# Fitting a nanobody to the surface of PilZ

This site on the pilus assembly protein PilZ, from Chromatiales, poses a mixed chemical problem. Aromatic and aliphatic side chains lie among lysines and loops with exposed backbone. A binder has to cover the nonpolar surface while compensating the polar groups for the water they lose.

Target sequence: MAAGGGLGGGMIHHNIPDKDTLYKSYMPFVKNGGLFIPGHTHIPMGKEIFLTLTLMGSAERLAVASKVVWVTPQGAQSGKTAGIGVQFGRMDQGRTRKQIETYLAGALEKETPTYTM

Starting nanobody sequence: QVQLVESGGGMVQPGGSLRLSCAASGFTVSEAFTSWVRRAPGKGPEWVSTIFAGNGDTEYADSVKGRFTISRDNAKNTLYLQMNSLKPEDTALYYCAAKDPSYISRHWGQGTQVTVSS

Backbone model:
């Protein structure tokens, strides 16, 4: 029973409604993958949290222990969204990353040129 | 405007070393996640290494851990990848990338080719 336990970080439930939002939120540049989540800016760097994700209106929920590795505070510079970036935990063994990347593989056909630049 | 320019690629024999550089402008390298990503012939992108914004923690893909070292020089605003004990499977186009997670866009360089062969 590791979920939400004495680590103090609590539980975050997050819904990503479409592939564009998932693409913009996804952090492929950290080990095991990560995700930027708007809000929750009072959770400090390094805090462990338990994340549950619903993607694209799917009934399936992804659940992954995560750690805060980035905070953009409220009132940040124009063009920045206030929120936290979380890194998926080692115990997930890349499972959540793989599911996200599988979902995104077919979605980039139209956006590939703008994405890579 | 953000720019990333990779250099230092080339041809090297197995067991050799190369140091890749990525000169950054338009942002401060310590204020973003900065990474090396490679694309081998016929394959999709493979994450290699990241140095974290702020604290400078480093992470490596299992395939390169112990052989590659990522670093940055804040005074020169430059990211590096020291590659030792190179293998033929390290042959790829190597890109540096920078990301502030709160922004929509990602920034990539054009890449520098590394070829490891006899």
């Amino acid at each position: 029973m590791a979920a939400g336990g004495g680590l103090g970080g609590g539980m975050i439930h997050h819904n990503i409604p479409d592939k564009d939002t998932l693409y913009k939120s996804y952090m492929p540049f950290v080990k095991n993958g990560g995700l930027f989540i708007p809000g929750h800016t009072h959770i400090p760097m390094g805090k462990e949290i338990f994340l549950t994700l619903t993607l694209m209106g799917s009934a399936e929920r992804l659940a992954v222990a995560s750690k805060v590795v980035w905070v953009t505070p409220q009132g940040a510079q124009s063009g920045k969204t206030a929120g936290i970036g979380v890194q998926f935990g080692r115990m997930d063994q890349g499972r959540t990353r793989k599911q996200i990347e599988t979902y995104l593989a077919g979605a980039l056909e139209k956006e590939t040129p703008t994405y890579t630049m | 405007q953000v720019q990333l320019v990779e250099s230092g690629g080339g041809m090297v024999q197995p067991g050799g070393s190369l140091r890749l550089s990525c000169a950054a402008s338009g942002f401060t390298v310590s204020e973003a996640f900065t990474s090396w990503v490679r694309r081998a012939p016929g394959k999709g992108p493979e994450w290699v290494s990241t140095i974290f914004a702020g604290n400078g923690d480093t992470e490596y893909a299992d395939s390169v851990k112990g052989r590659f070292t990522i670093s940055r020089d804040n005074a020169k605003n430059t990211l590096y990848l020291q590659m030792n004990s190179l293998k033929p499977e390290d042959t790829a186009l190597y890109y540096c990338a920078a990301k502030d997670p709160s922004y929509i866009s990602r920034h990539w360089g054009q890449g520098t080719q590394v070829t490891v062969s006899s």

None of these nanobodies has been made or assayed, and all structures and binding effects are predictions. Residues are numbered sequentially along each chain, without an antibody numbering scheme.

In the starting model, binder F33 in CDR1 and T50, F52 and A53 in CDR2 cover a patch formed by target F29, V30, V69 and W70. Binder E59 and D62 engage target K31, while CDR3 stretches from target K24 across F36 to the loop around K80. Each design is built from the best design so far and compared with it.

## The hydrophobic patch and its polar borders

E59T+S102T ranks far worse than the starting design. In CDR2, E59 lies against target K31 and hydrogen-bonds to its backbone and to target Q87. In CDR3, S102 hydrogen-bonds to target T72 and pairs backbone to backbone with target T81. Threonine may be too short at one position or too bulky at the other, but the variant has no reliable placement from which to judge.

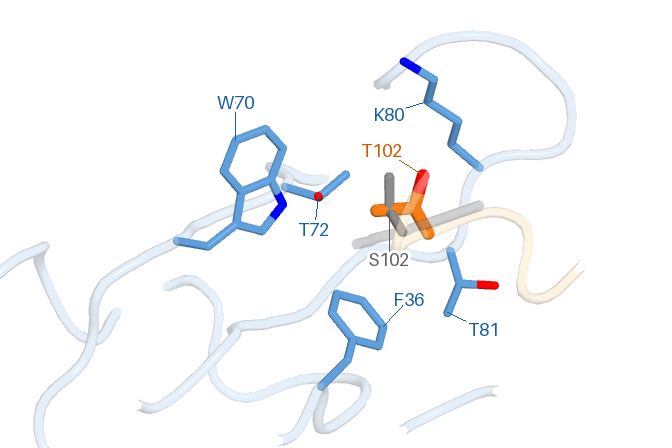
S102T near target F36, W70, T72, K80 and T81, with the old side chain in gray, the new one in orange and target residues in blue. Throughout, dashed lines are the polar contacts of just the one model drawn; some don't hold up in repeat predictions, and the text doesn't count them.

With K99M+R106F, computed binding goes down sharply. These CDR3 residues originally touch target F29 and P28, respectively. The mutations trade positive charges for nonpolar groups, which might seem to suit such neighbors, yet no dependable bound structure emerges. The contacts do not explain the loss.

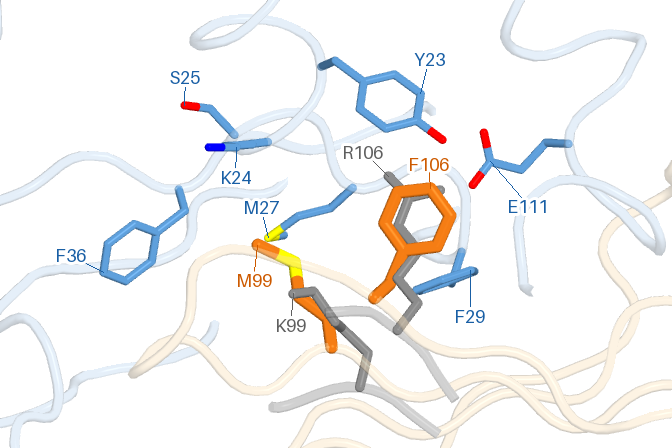
K99M+R106F with target Y23, K24, S25, M27, F29, F36 and E111.

F33H+E59D is computed to be strongly unfavorable. Binder F33 normally sits among target F29, V30, V69 and W70, and histidine brings polar nitrogens to that oily setting. Aspartate keeps the charge of binder E59 but shortens its reach toward target K31 and Q87. The modelled complex is uncertain, and either mutation could be responsible.

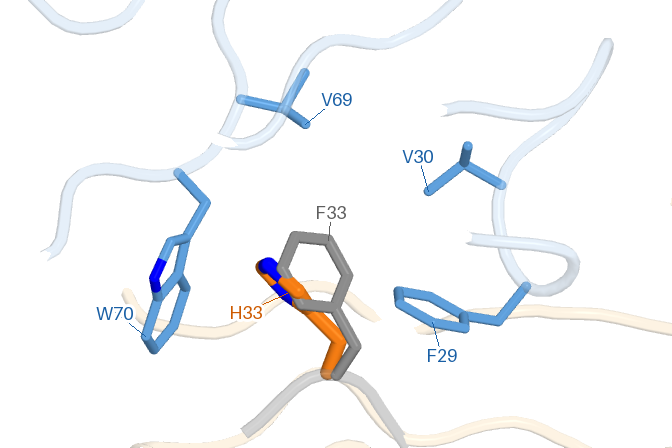
F33H, overlaid on the earlier design's pose, among target F29, V30, V69 and W70.

T50D+S102R underperforms in silico by a wide margin. T50 in CDR2 rests on target F29 and hydrogen-bonds to its backbone, so aspartate would put a charge beside a nonpolar ring. Arginine would need much more room than binder S102 occupies between target F36, T72, K80 and T81. Both are plausible costs, though the new contacts cannot be assigned with confidence.

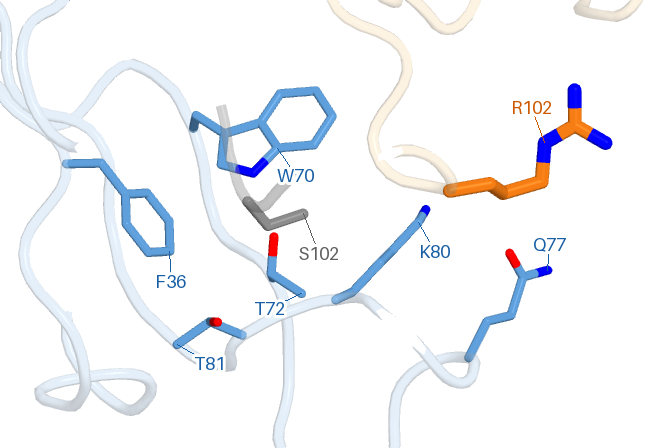
S102R, superimposed on the earlier design's pose, with target F36, W70, T72, Q77, K80 and T81.

F33H alone is expected to reduce affinity greatly. The packing of phenylalanine against the target's hydrophobic patch gives way to a poorly defined complex, even with binder E59 intact. Histidine is also flat and aromatic, so its smaller size or the cost of removing water from its nitrogens is the likely problem.

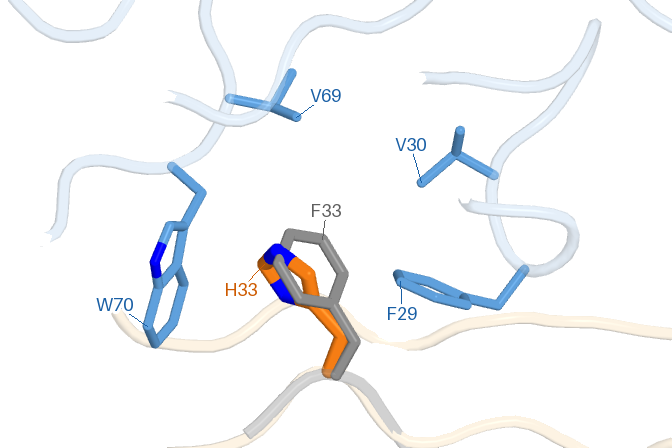
F33H, placed on the earlier design's pose, beside target F29, V30, V69 and W70.

S102L ranks far worse. Leucine lacks the hydroxyl that lets serine hydrogen-bond to target T72, and the variant finds no convincing position on PilZ. Together with the designs containing threonine and arginine here, this suggests a tight space suited to a small polar residue. The starting nanobody remains the best design so far.

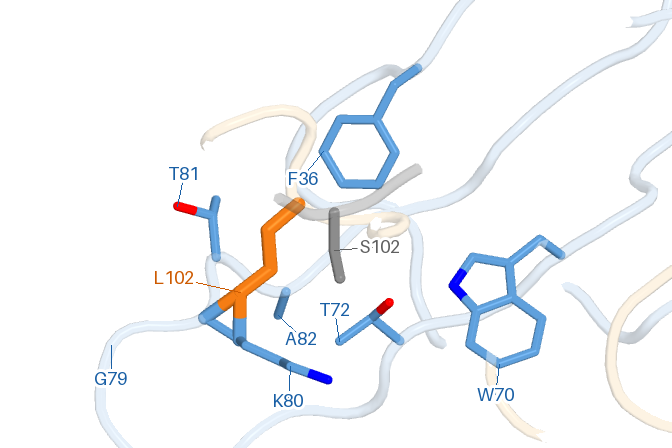
S102L with target F36, W70, T72 and the stretch from G79 to A82.

## Beside target K24 and K31

I104Y outperforms the starting design in silico and is carried forward. This CDR3 position lies against target K24 both before and after the mutation. A tyrosine ring offers a broad face to the lysine's hydrocarbon chain and can interact with its charge. That may account for the gain, although the unchanged partner leaves the reason open.

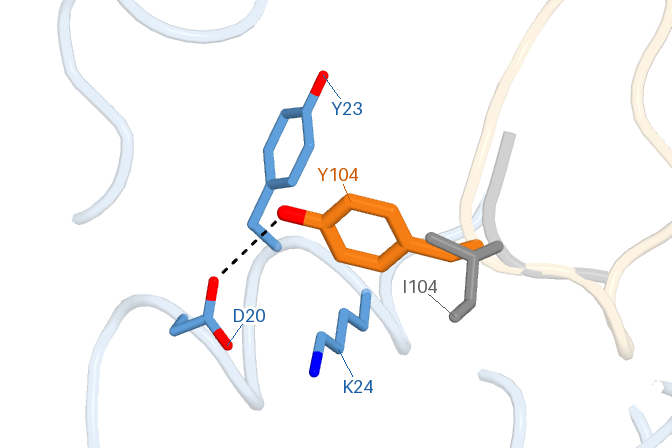
I104Y next to target D20, Y23 and K24.

Adding E59P sends computed binding steeply down from the I104Y design. Proline cannot reproduce the glutamate's hydrogen bonds to target Q87 and the K31 backbone. It also lacks a backbone NH and may distort the end of CDR2. The predicted complex is too uncertain to distinguish these effects.

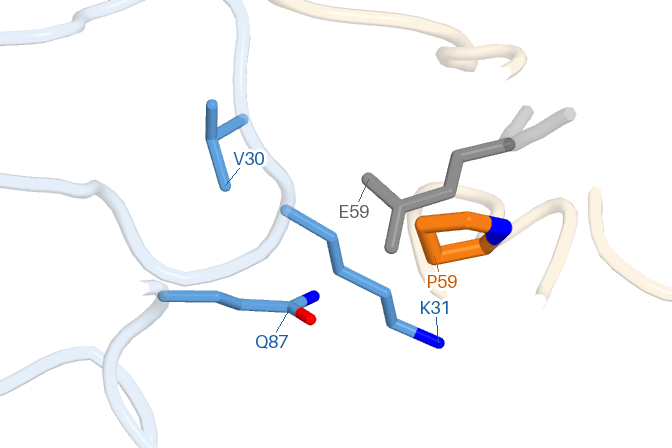
E59P near target V30, K31 and Q87.

## Over target F29, V69 and W70

F33M+Y103S is computed to be unfavorable. In the best design so far, binder F33 contacts target M27, V30, V69 and W70, and methionine keeps those neighbors. In CDR3, Y103 hydrogen-bonds to target Q77 and leans on target G79 and K80, whereas serine loses the bond and only grazes the loop. The visible loss is at position 103, but that does not establish it as the cause.

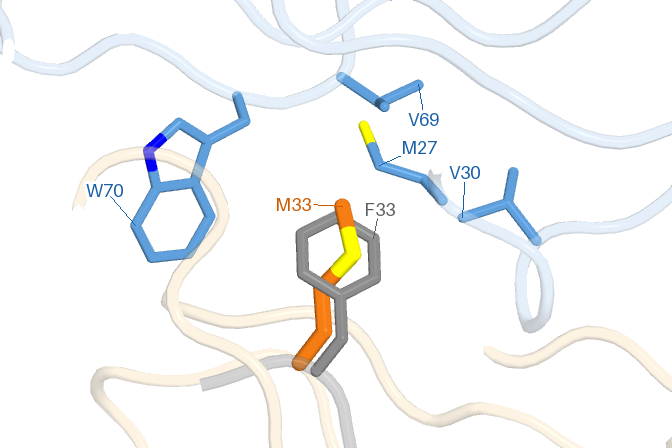
F33M among target M27, V30, V69 and W70.

F52H+Y104F ranks worse than the I104Y design. Histidine retains the contacts of binder F52 with target V30 and V69, but makes them with a more polar ring. Without its hydroxyl, binder residue 104 moves from target K24 to G79 and K80. Elsewhere, binder A97 gains contact with target F29 as binder W47 loses it, and binder D100 leaves target W70. The effects of the mutations cannot be separated here.

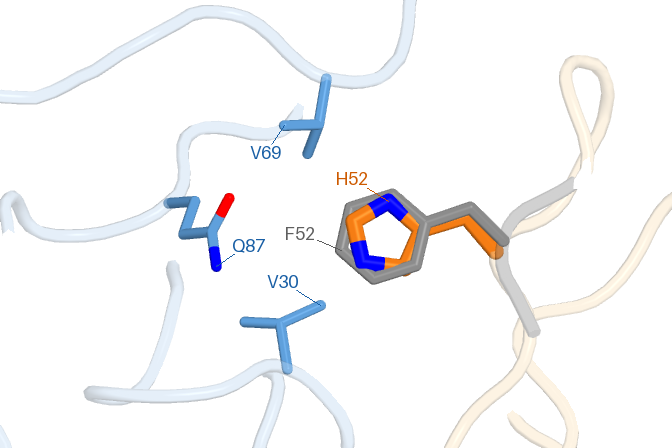
F52H beside target V30, V69 and Q87.

S35R+P101A is expected to reduce affinity substantially. S35 in CDR1 scarcely reaches target F29, while P101 in CDR3 nestles against target M27, F36 and W70. Arginine adds a long, charged group near the hydrophobic patch, and alanine gives up some of proline's surface and rigidity. Either could explain why no trustworthy binding arrangement is found.

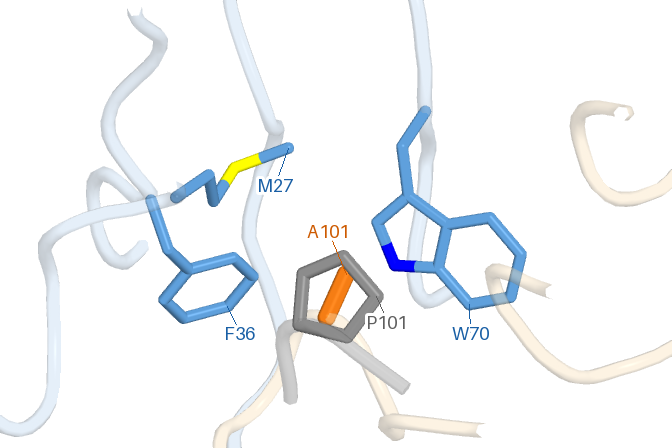
P101A with target M27, F36 and W70.

F33M by itself underperforms heavily in silico. Methionine holds on to target M27 and W70 but loses V30 and V69, and binder Y60 loses its backbone hydrogen bond to target K31. New contacts, from binder Y104 to target S25 and F36 and from binder Q110 to target Y115, do not compensate. A flexible chain probably fills this space less well than a rigid ring. Why the penalty is milder when Y103S is also present remains unclear.

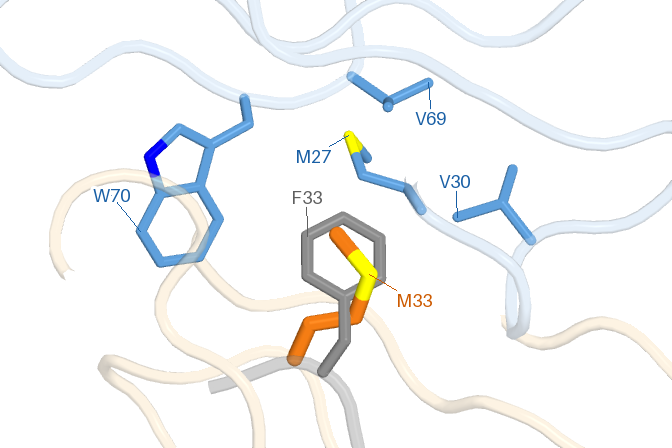
F33M facing target M27, V30, V69 and W70.

Computed binding goes down with F52H alone. Phenylalanine spans target V30 and V69, but histidine here reaches only V69, and binder D100 again parts from target W70. Binder Y95 and A97 pick up contacts with target T112 and F29, respectively, and binder K99 hydrogen-bonds to the target K24 backbone. Both histidine designs fall behind, which suggests that the valines prefer a nonpolar partner.

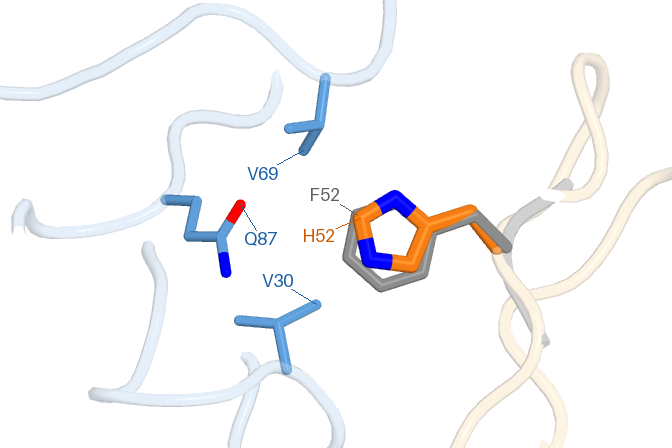
F52H with target V30, V69 and Q87.

S35Y is expected to enhance affinity, and it joins I104Y in the best design so far. Where serine only brushes target F29, tyrosine settles against it. The larger ring probably fills spare room beside the target's aromatic side chain. Arginine at this position is also large, but it is charged and appears only with P101A, so it says little about size alone.

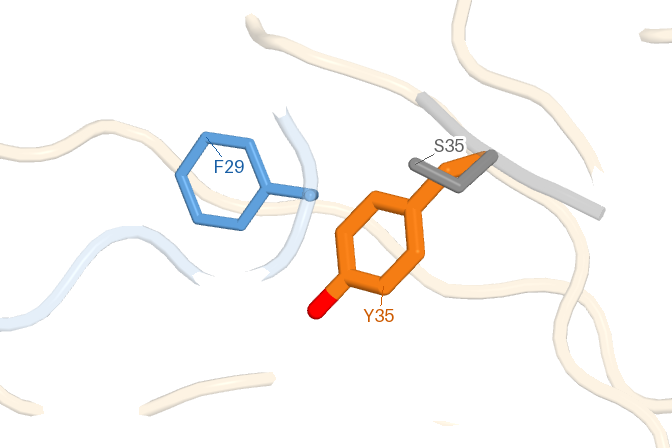
S35Y next to target F29.

## CDR2 and CDR3 around target W70

D100S ranks far worse than the S35Y+I104Y design. In CDR3, D100 touches target W70 and forms a salt bridge with target K80. Serine is smaller and neutral, and the variant cannot be placed reliably. The lost charge pairing is a likely cost, though aspartate may also help shape the binder loop.

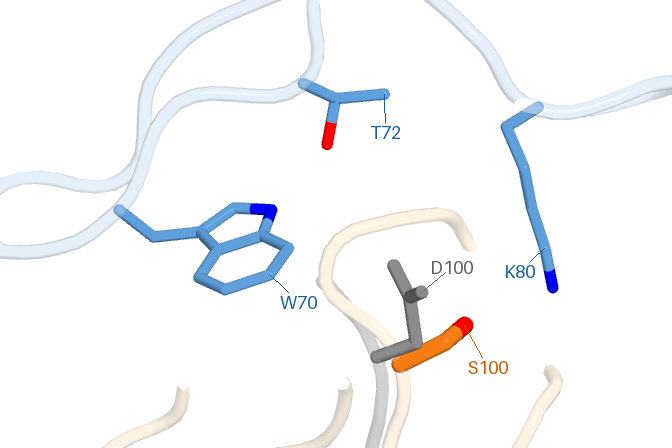
D100S near target W70, T72 and K80.

F52G is computed to be highly unfavorable. Removing the ring that covers target V30 and V69 leaves this position without a persistent partner. Binder E59 also loses its hydrogen bond to the target K31 backbone, while binder L93 gains a contact with target Y115. Glycine probably leaves a gap and loosens CDR2, in keeping with a larger penalty than histidine incurs.

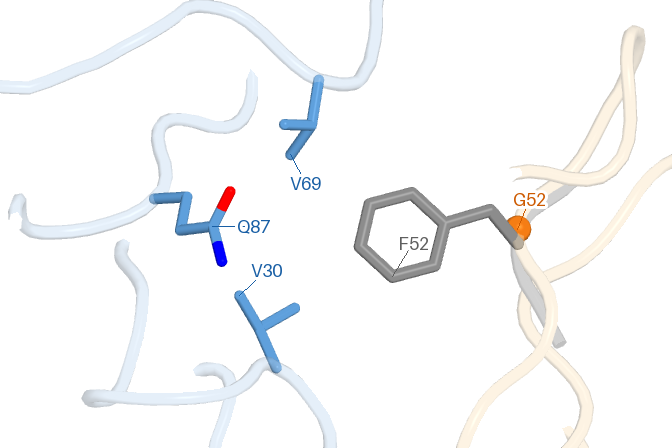
F52G beside target V30, V69 and Q87.

A53P+K99Y ranks better, and both mutations are kept. Proline maintains alanine's contact with target W70 and may stiffen CDR2. Tyrosine preserves lysine's contact with target F29, extends to target M27 and hydrogen-bonds to the target K24 backbone. It combines a nonpolar ring with a hydroxyl, which the earlier methionine at position 99 cannot offer.

Binder Y104 also spreads onto target S25, F36 and T81. In exchange, binder D100 loses its salt bridge to target K80, binder P101 leaves target M27, and binder R39 loses a hydrogen bond to the target E109 backbone. Neither mutation is examined alone, so the gain belongs to the pair.

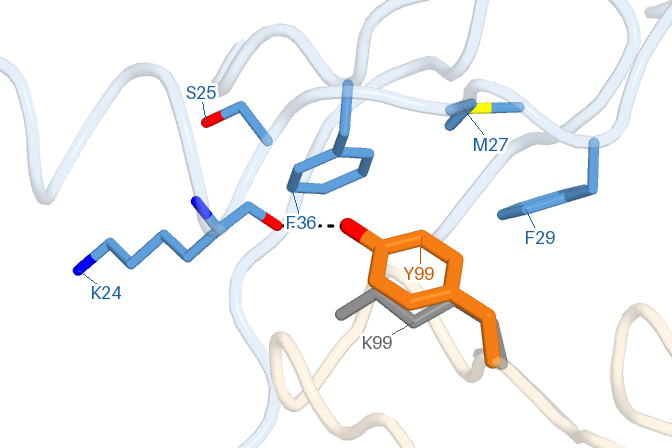
K99Y among target K24, S25, M27, F29 and F36.

With F33V, computed binding drops far below that of the best design so far. Binder F33 now contacts target M27, F29, V30 and W70, and the valine variant yields no credible complex. Valine is hydrophobic but short and branched. Alongside histidine and methionine, it suggests that this position needs both the shape and the nonpolar character of phenylalanine.

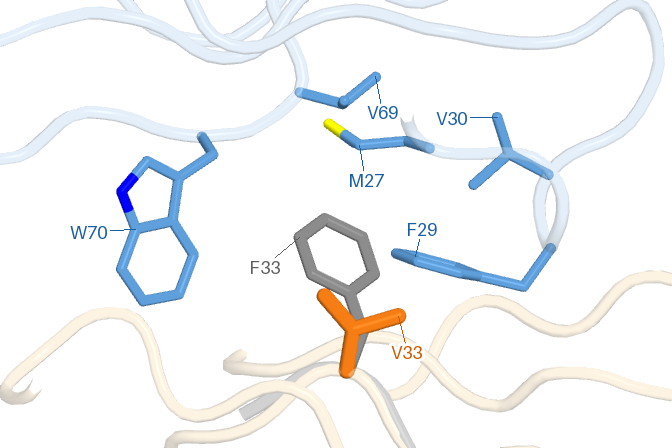
F33V, overlaid on the earlier design's pose, with target M27, F29, V30, V69 and W70.

## The interface as a whole

The best design overall carries S35Y+A53P+K99Y+I104Y. It ranks far better than the starting nanobody, and its interface is predicted with confidence.

Final sequence: QVQLVESGGGMVQPGGSLRLSCAASGFTVSEAFTYWVRRAPGKGPEWVSTIFPGNGDTEYADSVKGRFTISRDNAKNTLYLQMNSLKPEDTALYYCAAYDPSYYSRHWGQGTQVTVSS

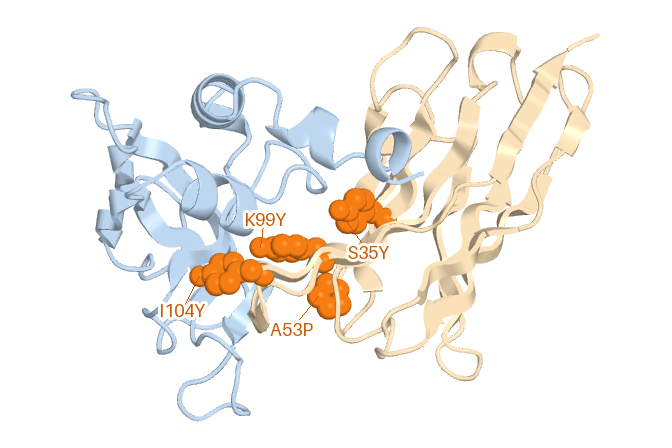
The final complex, with PilZ in pale blue, the nanobody in pale orange and the side chains that differ from the start as orange spheres.

The predictions favor an aromatic core on the binder: F33 against target M27, F29, V30 and W70, F52 over target V30 and V69, and Y35 beside target F29. Binder P53 and P101 lie against target W70. On the target K24 side, the preferred design uses tyrosines at binder positions 99 and 104, although the support for Y99 is shared with P53.

Around this core, the predictions favor closely fitted polar groups. A small serine at binder position 102 engages target T72 and T81, binder T50 and W47 hydrogen-bond to the target F29 backbone, and the acidic binder residues E59 and D62 meet target K31.

The binder changes to avoid are smaller, more polar or more flexible residues at 33 and 52, bulk at 102 and proline at 59. Serine at 100 is also disfavored, at least where aspartate pairs with target K80. Overall, predicted affinity is best when the central phenylalanines and nearby hydrogen bonds are preserved and tyrosines extend the packing around them.